# Fitting a nanobody to the strands and loops of a DUF1488 protein

The surface this nanobody covers lies on a DUF1488 domain-containing protein from Alcaligenaceae. It combines β-strands with an adjoining loop stretch, and mixes aromatic rings, small hydrophobic side chains and glutamates. Every structure and outcome here comes from a computational model of the interface, not from measurement.

Target sequence: MAAIWEIAVVEDGAVFWLETGHRYVACRCTTDVLRRVERSTGLSGVAALRAAEDELVEEASRRLAEREDLPLRLAYHD

Starting nanobody: QVQLQESGGGLVQAGGSLRLSCAASGGTDSIIKMAWFRQAPGKAREFAAGINVLSETTDYEDSVKGRFTISRDNAKNTMYLQMNSLKPEDTAVYYCAAGINPRSTSLSDPATYDYWGKGTQVTVSS

The predicted pose of the binder on its target:
Amino acid sequence: MAAIWEIAVVEDGAVFWLETGHRYVACRCTTDVLRRVERSTGLSGVAALRAAEDELVEEASRRLAEREDLPLRLAYHD
Amino acid sequence: QVQLQESGGGLVQAGGSLRLSCAASGGTDSIIKMAWFRQAPGKAREFAAGINVLSETTDYEDSVKGRFTISRDNAKNTMYLQMNSLKPEDTAVYYCAAGINPRSTSLSDPATYDYWGKGTQVTVSS
Repeated sequence: MAAIWEIAVVEDGAVFWLETGHRYVACRCTTDVLRRVERSTGLSGVAALRAAEDELVEEASRRLAEREDLPLRLAYHD
Repeated sequence: QVQLQESGGGLVQAGGSLRLSCAASGGTDSIIKMAWFRQAPGKAREFAAGINVLSETTDYEDSVKGRFTISRDNAKNTMYLQMNSLKPEDTAVYYCAAGINPRSTSLSDPATYDYWGKGTQVTVSS
């Protein structure tokens, strides 16, 4: 079961660890992702990211399955 | 398995400076935090400085705050401890430690670190 841990807001967005199977994978999301999550949840910072955990897990897991370089870099694509 | 190799220890006069390095290898993508602990003769090992790998948040033991600076070069997977204004009381074996479990967030608790180096001696003479 996948989950995110050690969520932190940093200078250029946010970071967290994705727990998947037997390992932890470093993830970064952009400031744009953080702001979008804050708007959609009505929360700020870590609380917003925690509230959006399922969306973040889904996006990070997809990128991991595509073997992207670490840390996984989450951004919204239009 | 993570392997940690300290270097940079030695003998220095009080008021002097040293820079310790800890090179990490093997499984380094899993490292969530790193720290320096130190152990003086006849004393328990104590926290000196720690750093979170992703957030770069740092913490310092009170007696070294303002004198020691922890940093990390992400590209080299190497952590540094810049030690300035050294005192005889800083004499100790300095150990590099790395933690891989993001559920354990404390930087200062030795029980939350999973891998340890062999240590490097720092001796500060008066």

Numbering runs sequentially along each chain, without an antibody numbering scheme. The binder starts with its CDR1 residues D29 and I32 against target L70 and W17, respectively. CDR2 supplies N52, hydrogen-bonded to target E6, and L54, while CDR3 supplies P102 and R103. Replacements always refer to the binder, and each candidate is built on the best design so far and compared with it.

## CDR2 and CDR3 on the strands

What L54→W does to predicted binding is reduce it sharply. The leucine rests on target V15, F16, W17 and A26, whereas the tryptophan variant has no reliable placement. A large, rigid indole probably overfills a spot that suits a compact hydrophobic side chain.

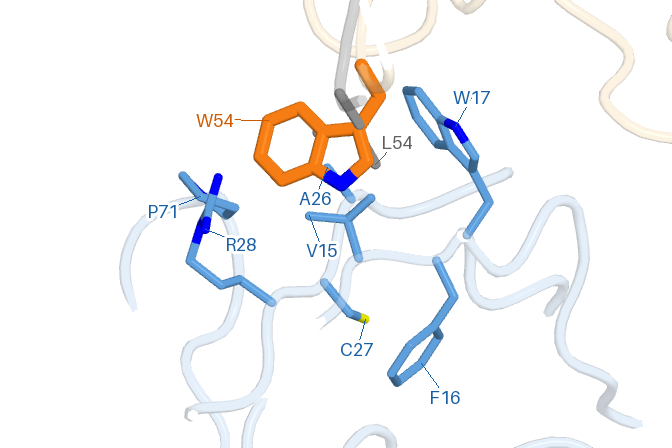
L54→W near target V15, W17 and A26, with the old side chain gray, the new one orange and target residues blue, as in every close-up. Throughout, dashed lines are the polar contacts of just the one model drawn; the text counts only contacts that most of the models share.

The next candidate tries S55→P with R103→K; binding drops, per the model. S55 only grazes target A8, V10 and V15, while R103 lies against target W5 and forms a salt bridge with E19. The variant's position is uncertain. Lysine keeps the charge, so proline's constraint on the backbone is a suspect, though the pair cannot be separated.

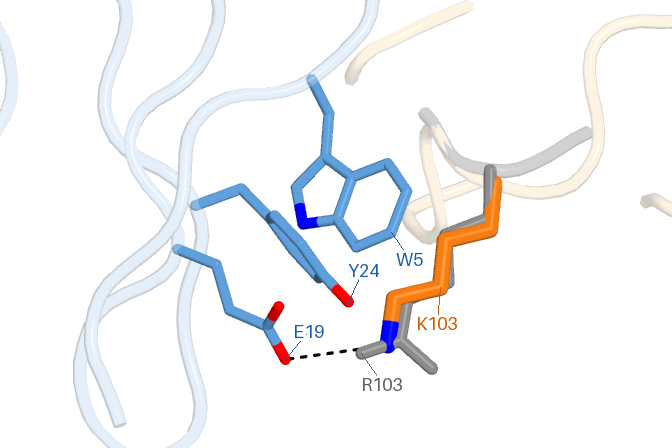
R103→K beside target W5, E19 and Y24.

If I100→K, P102→L and R103→K are introduced, the predicted verdict is severe impairment. I100 merely brushes target Y24, but P102 nestles among target W5, W17 and Y24. The model cannot settle on a complex. Losing proline's fit against those rings may matter, as may the added charge at 100.

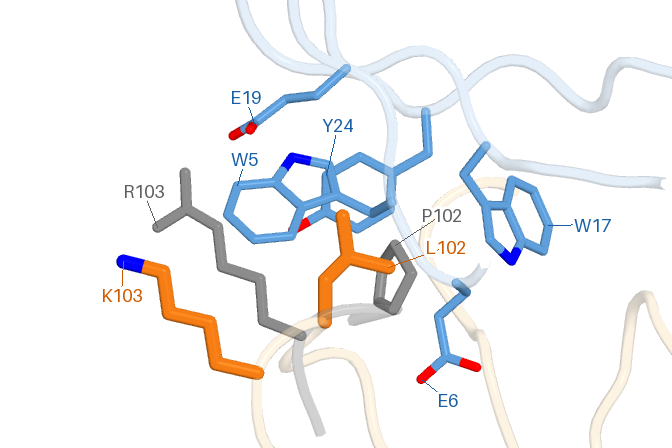
P102→L and R103→K among target W5, W17, E19 and Y24.

Basically, N101→I with R103→I pushes predicted binding far downward. N101 has only a glancing contact with target Y24, and isoleucine at 103 cannot pair with E19. Two β-branched residues might also reshape CDR3, but without a trustworthy structure the cause stays open. The starting design remains the best so far.

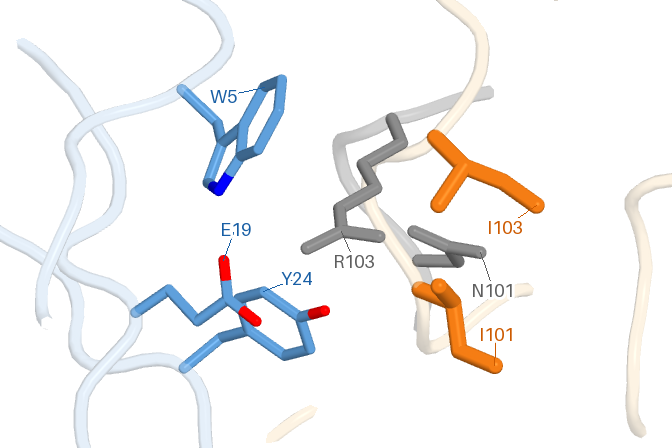
N101→I and R103→I near target W5, E19 and Y24.

## Around target E6 and the aromatic patch

Due to K33→R and T57→R, the modelled interaction is reinforced. Neither original residue holds a steady contact. R33 now forms a salt bridge with target E6, R57 makes no lasting contact, and R103 gains a hydrogen bond to target Y24. Arginine's longer reach plausibly explains the new bridge, although neither replacement is tested alone. Both are carried forward.

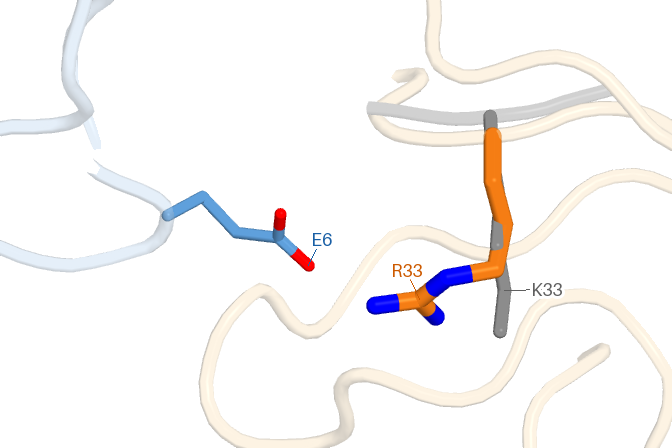
K33→R beside target E6.

The binder with P102→S should bind much less avidly than the best design so far. Proline's contacts with target W5, W17 and Y24 give way to an unresolved complex. This single replacement shows that the position matters. Since the leucine-containing candidate also loses, the likely requirement is proline's compact ring and fixed backbone, beyond simple hydrophobicity.

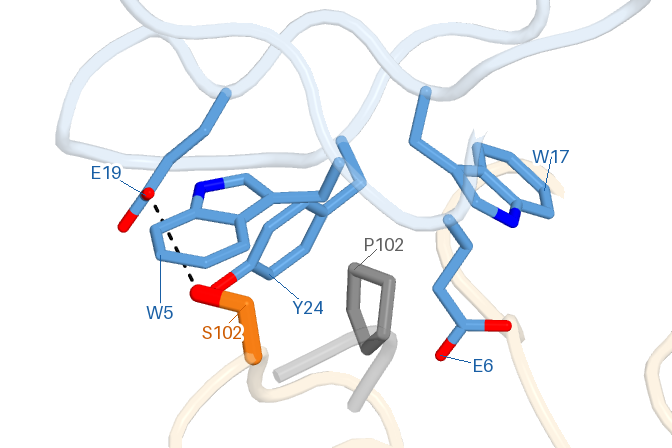
P102→S among target W5, W17 and Y24.

## The hydrophobic patch and its rim

What L54→D with T105→Y does to computed binding is weaken it greatly. L54 covers target V15, W17 and A26, while T105 hardly reaches target E6. No dependable arrangement emerges for the variant. Putting a carboxylate on a hydrophobic patch is probably costly, though the tyrosine may contribute.

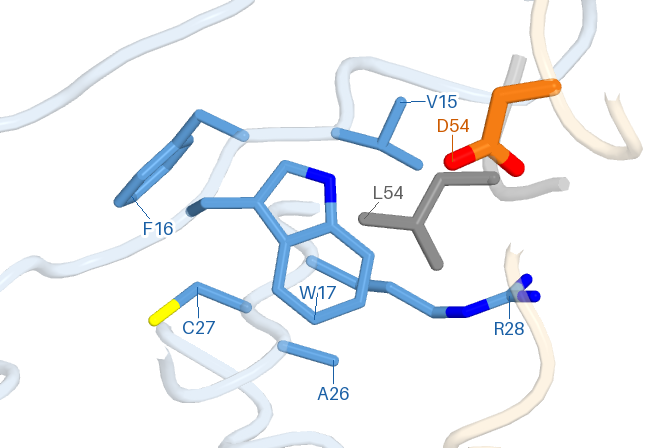
L54→D over target V15, W17 and A26.

With S55→Y, binding falls steeply, per the model. The serine only skims target A8, V10 and V15, yet with tyrosine the binder finds no convincing position. A light contact need not mean spare room: this spot may need a small residue, or serine may support the CDR2 turn.

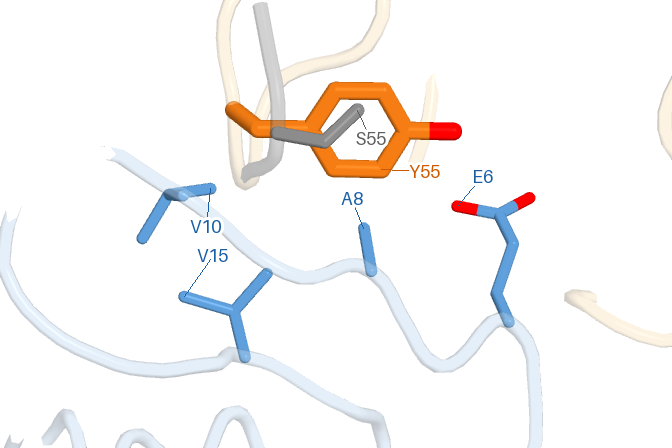
S55→Y near target A8, V10 and V15.

If R103→Q is introduced, the predicted verdict is essentially no change. Glutamine still lies against target W5 but loses the salt bridge to E19 and the hydrogen bond to Y24. Those polar links therefore look dispensable here, perhaps because water competes for them. The best design so far keeps its arginine.

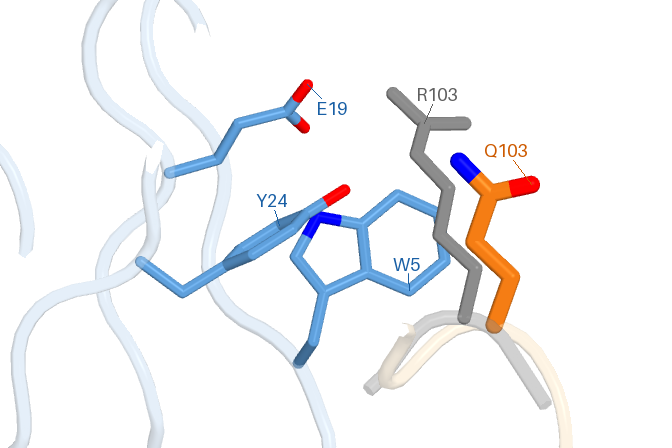
R103→Q beside target W5, E19 and Y24.

Basically, the combination of I32→Y, S55→M and N101→F sends predicted binding a long way down. I32 sits against target E6 and W17, while the other two touch the target only lightly. The variant cannot be placed with confidence. Every replacement adds bulk, so crowding is plausible, but none can be singled out.

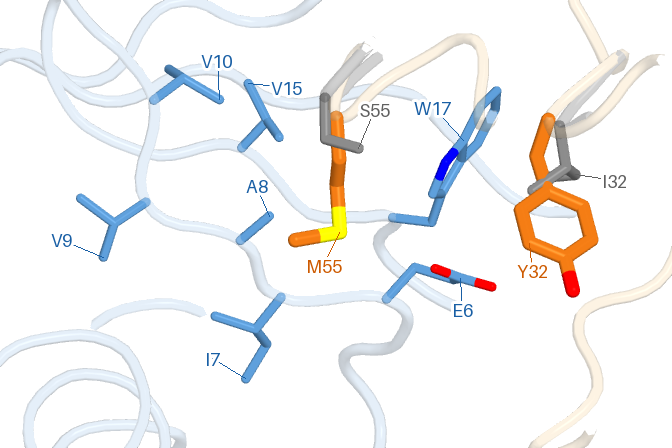
I32→Y and S55→M, laid onto the earlier design's pose, near target E6, A8, V10, V15 and W17.

## CDR1 and the surroundings of target W17

Due to S30→R and L54→Y, the modelled interaction is badly undermined. S30 just brushes target W17, and L54 packs against that ring, V15 and A26. How the variant would sit is unclear. The result echoes the tryptophan at 54, suggesting that aromatics fit poorly there, although R30 could share the blame.

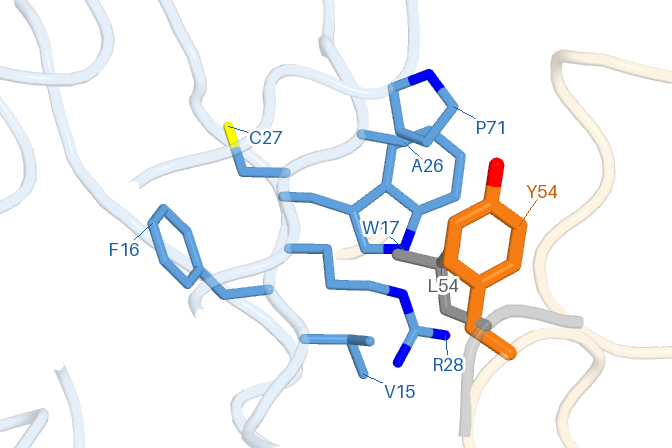
L54→Y over target V15, W17 and A26.

The binder with I32→V should bind more avidly than the best design so far. Valine keeps the packing on target W17 and gives up the contact with E6. Removing one carbon may leave that glutamate more room for polar partners, but the contacts alone do not explain the gain. V32 is carried forward.

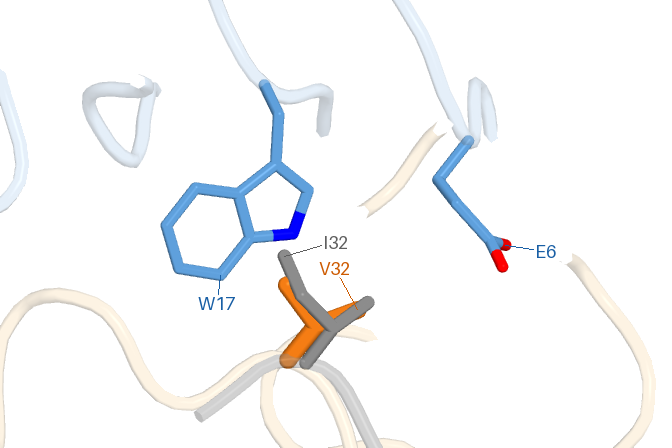
I32→V beside target E6 and W17.

What D29→W with R103→M does to expected binding is lower it substantially. By now D29 only grazes target W17 and L70, and tryptophan retains just the faint W17 contact. Methionine stays on target W5 without the links to E19 and Y24. Glutamine sheds those same links harmlessly, so their loss is an insufficient explanation. A poorly buried W29, or a nonpolar tip at 103, may be responsible.

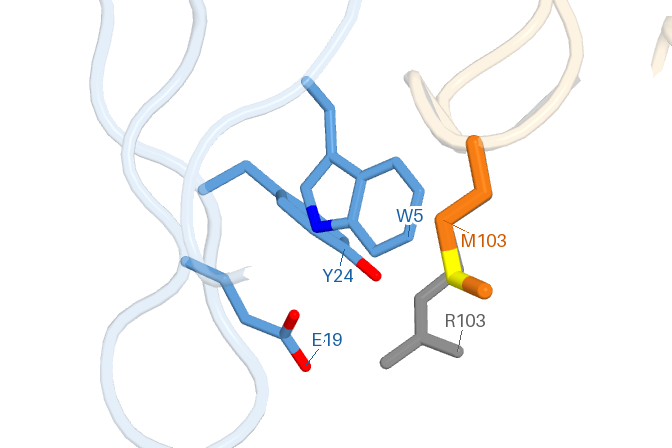
R103→M beside target W5, E19 and Y24.

## The target's glutamates and the CDR2 turn

Another candidate tries N52→R, N101→D and R103→K; binding rises, per the model. At 52, the hydrogen bond to target E6 becomes a salt bridge. D101, like the asparagine, hardly touches target Y24. K103 keeps the W5 packing and E19 salt bridge, and packs on Y24 where arginine made a hydrogen bond.

Elsewhere, L54 gains a backbone hydrogen bond to target R28, R57 gains one to the backbone of target V9, and P102 loses a contact with target E6. Better charge pairing is a plausible reason, but the credit belongs to the group, and all three are carried forward. Lysine at 103 is evidently acceptable in this setting, despite appearing in earlier losing combinations.

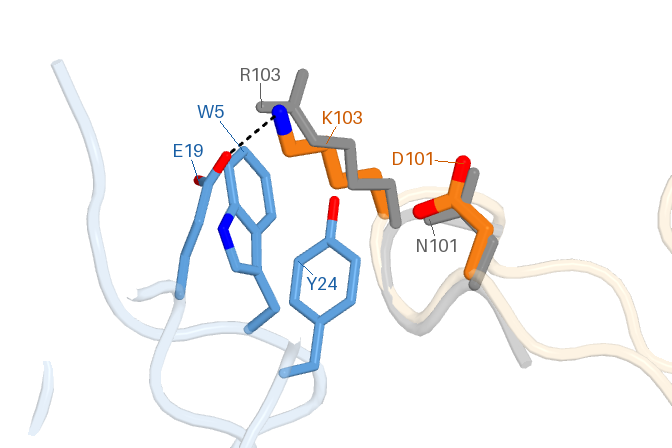
N101→D and R103→K near target W5, E19 and Y24.

If V32→I, L54→I and S55→T are introduced, the predicted verdict is major impairment. V32 rests on target W17, L54 spans target V15, F16, W17 and A26, and S55 stays at the margin. The model no longer places the binder reliably. Position 32 reverses an earlier gain, and branching close to the backbone at 54 and 55 may disturb the turn, however conservative it looks.

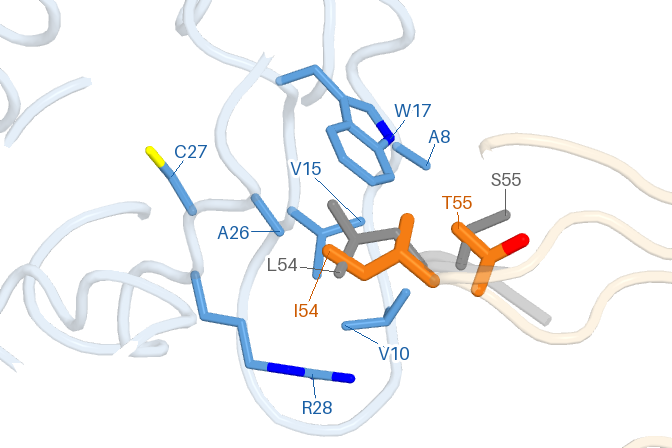
L54→I and S55→T near target V10, V15, W17 and A26.

Basically, L54→P with S55→D drives predicted binding far downward. Proline lacks leucine's reach across the strands and has no backbone NH, which could compromise the hydrogen bond to target R28. Aspartate brings charge near target A8, V10 and V15. These remain inferences, since no credible complex emerges, and neither replacement is kept.

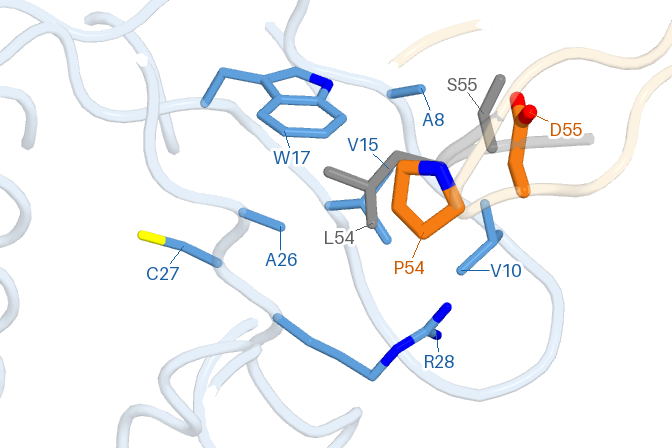
L54→P and S55→D near target V10, V15, W17 and R28.

## What this target wants

The best design overall carries I32→V, K33→R, N52→R, T57→R, N101→D and R103→K. It has a confidently modelled interface and is predicted to bind far better than the start.

Final nanobody: QVQLQESGGGLVQAGGSLRLSCAASGGTDSIVRMAWFRQAPGKAREFAAGIRVLSERTDYEDSVKGRFTISRDNAKNTMYLQMNSLKPEDTAVYYCAAGIDPKSTSLSDPATYDYWGKGTQVTVSS

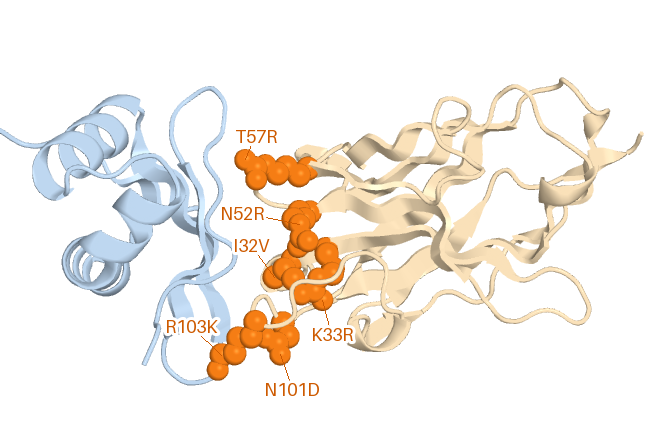
The whole final complex, with the target pale blue, the binder pale orange and side chains that differ from the start as orange spheres.

The predictions favor compact hydrophobic anchors: leucine at binder position 54 on target V15, F16, W17 and A26, proline at 102 among W5, W17 and Y24, and valine at 32 against W17.

Around that core, they favor long, positively charged side chains, with binder R52 paired to target E6, K103 lying on W5 and Y24 while reaching E19, and R57 bonded to the V9 backbone. Arginine at 33 is also part of a gain. These preferences come from grouped replacements, and glutamine's performance at 103 suggests that charge there is optional.

The predictions argue against adding bulk around the anchors or disturbing the CDR2 turn. Every candidate that alters binder L54, S55 or P102 fares worse, most clearly the isolated L54→W, S55→Y and P102→S, so those residues are best left in place.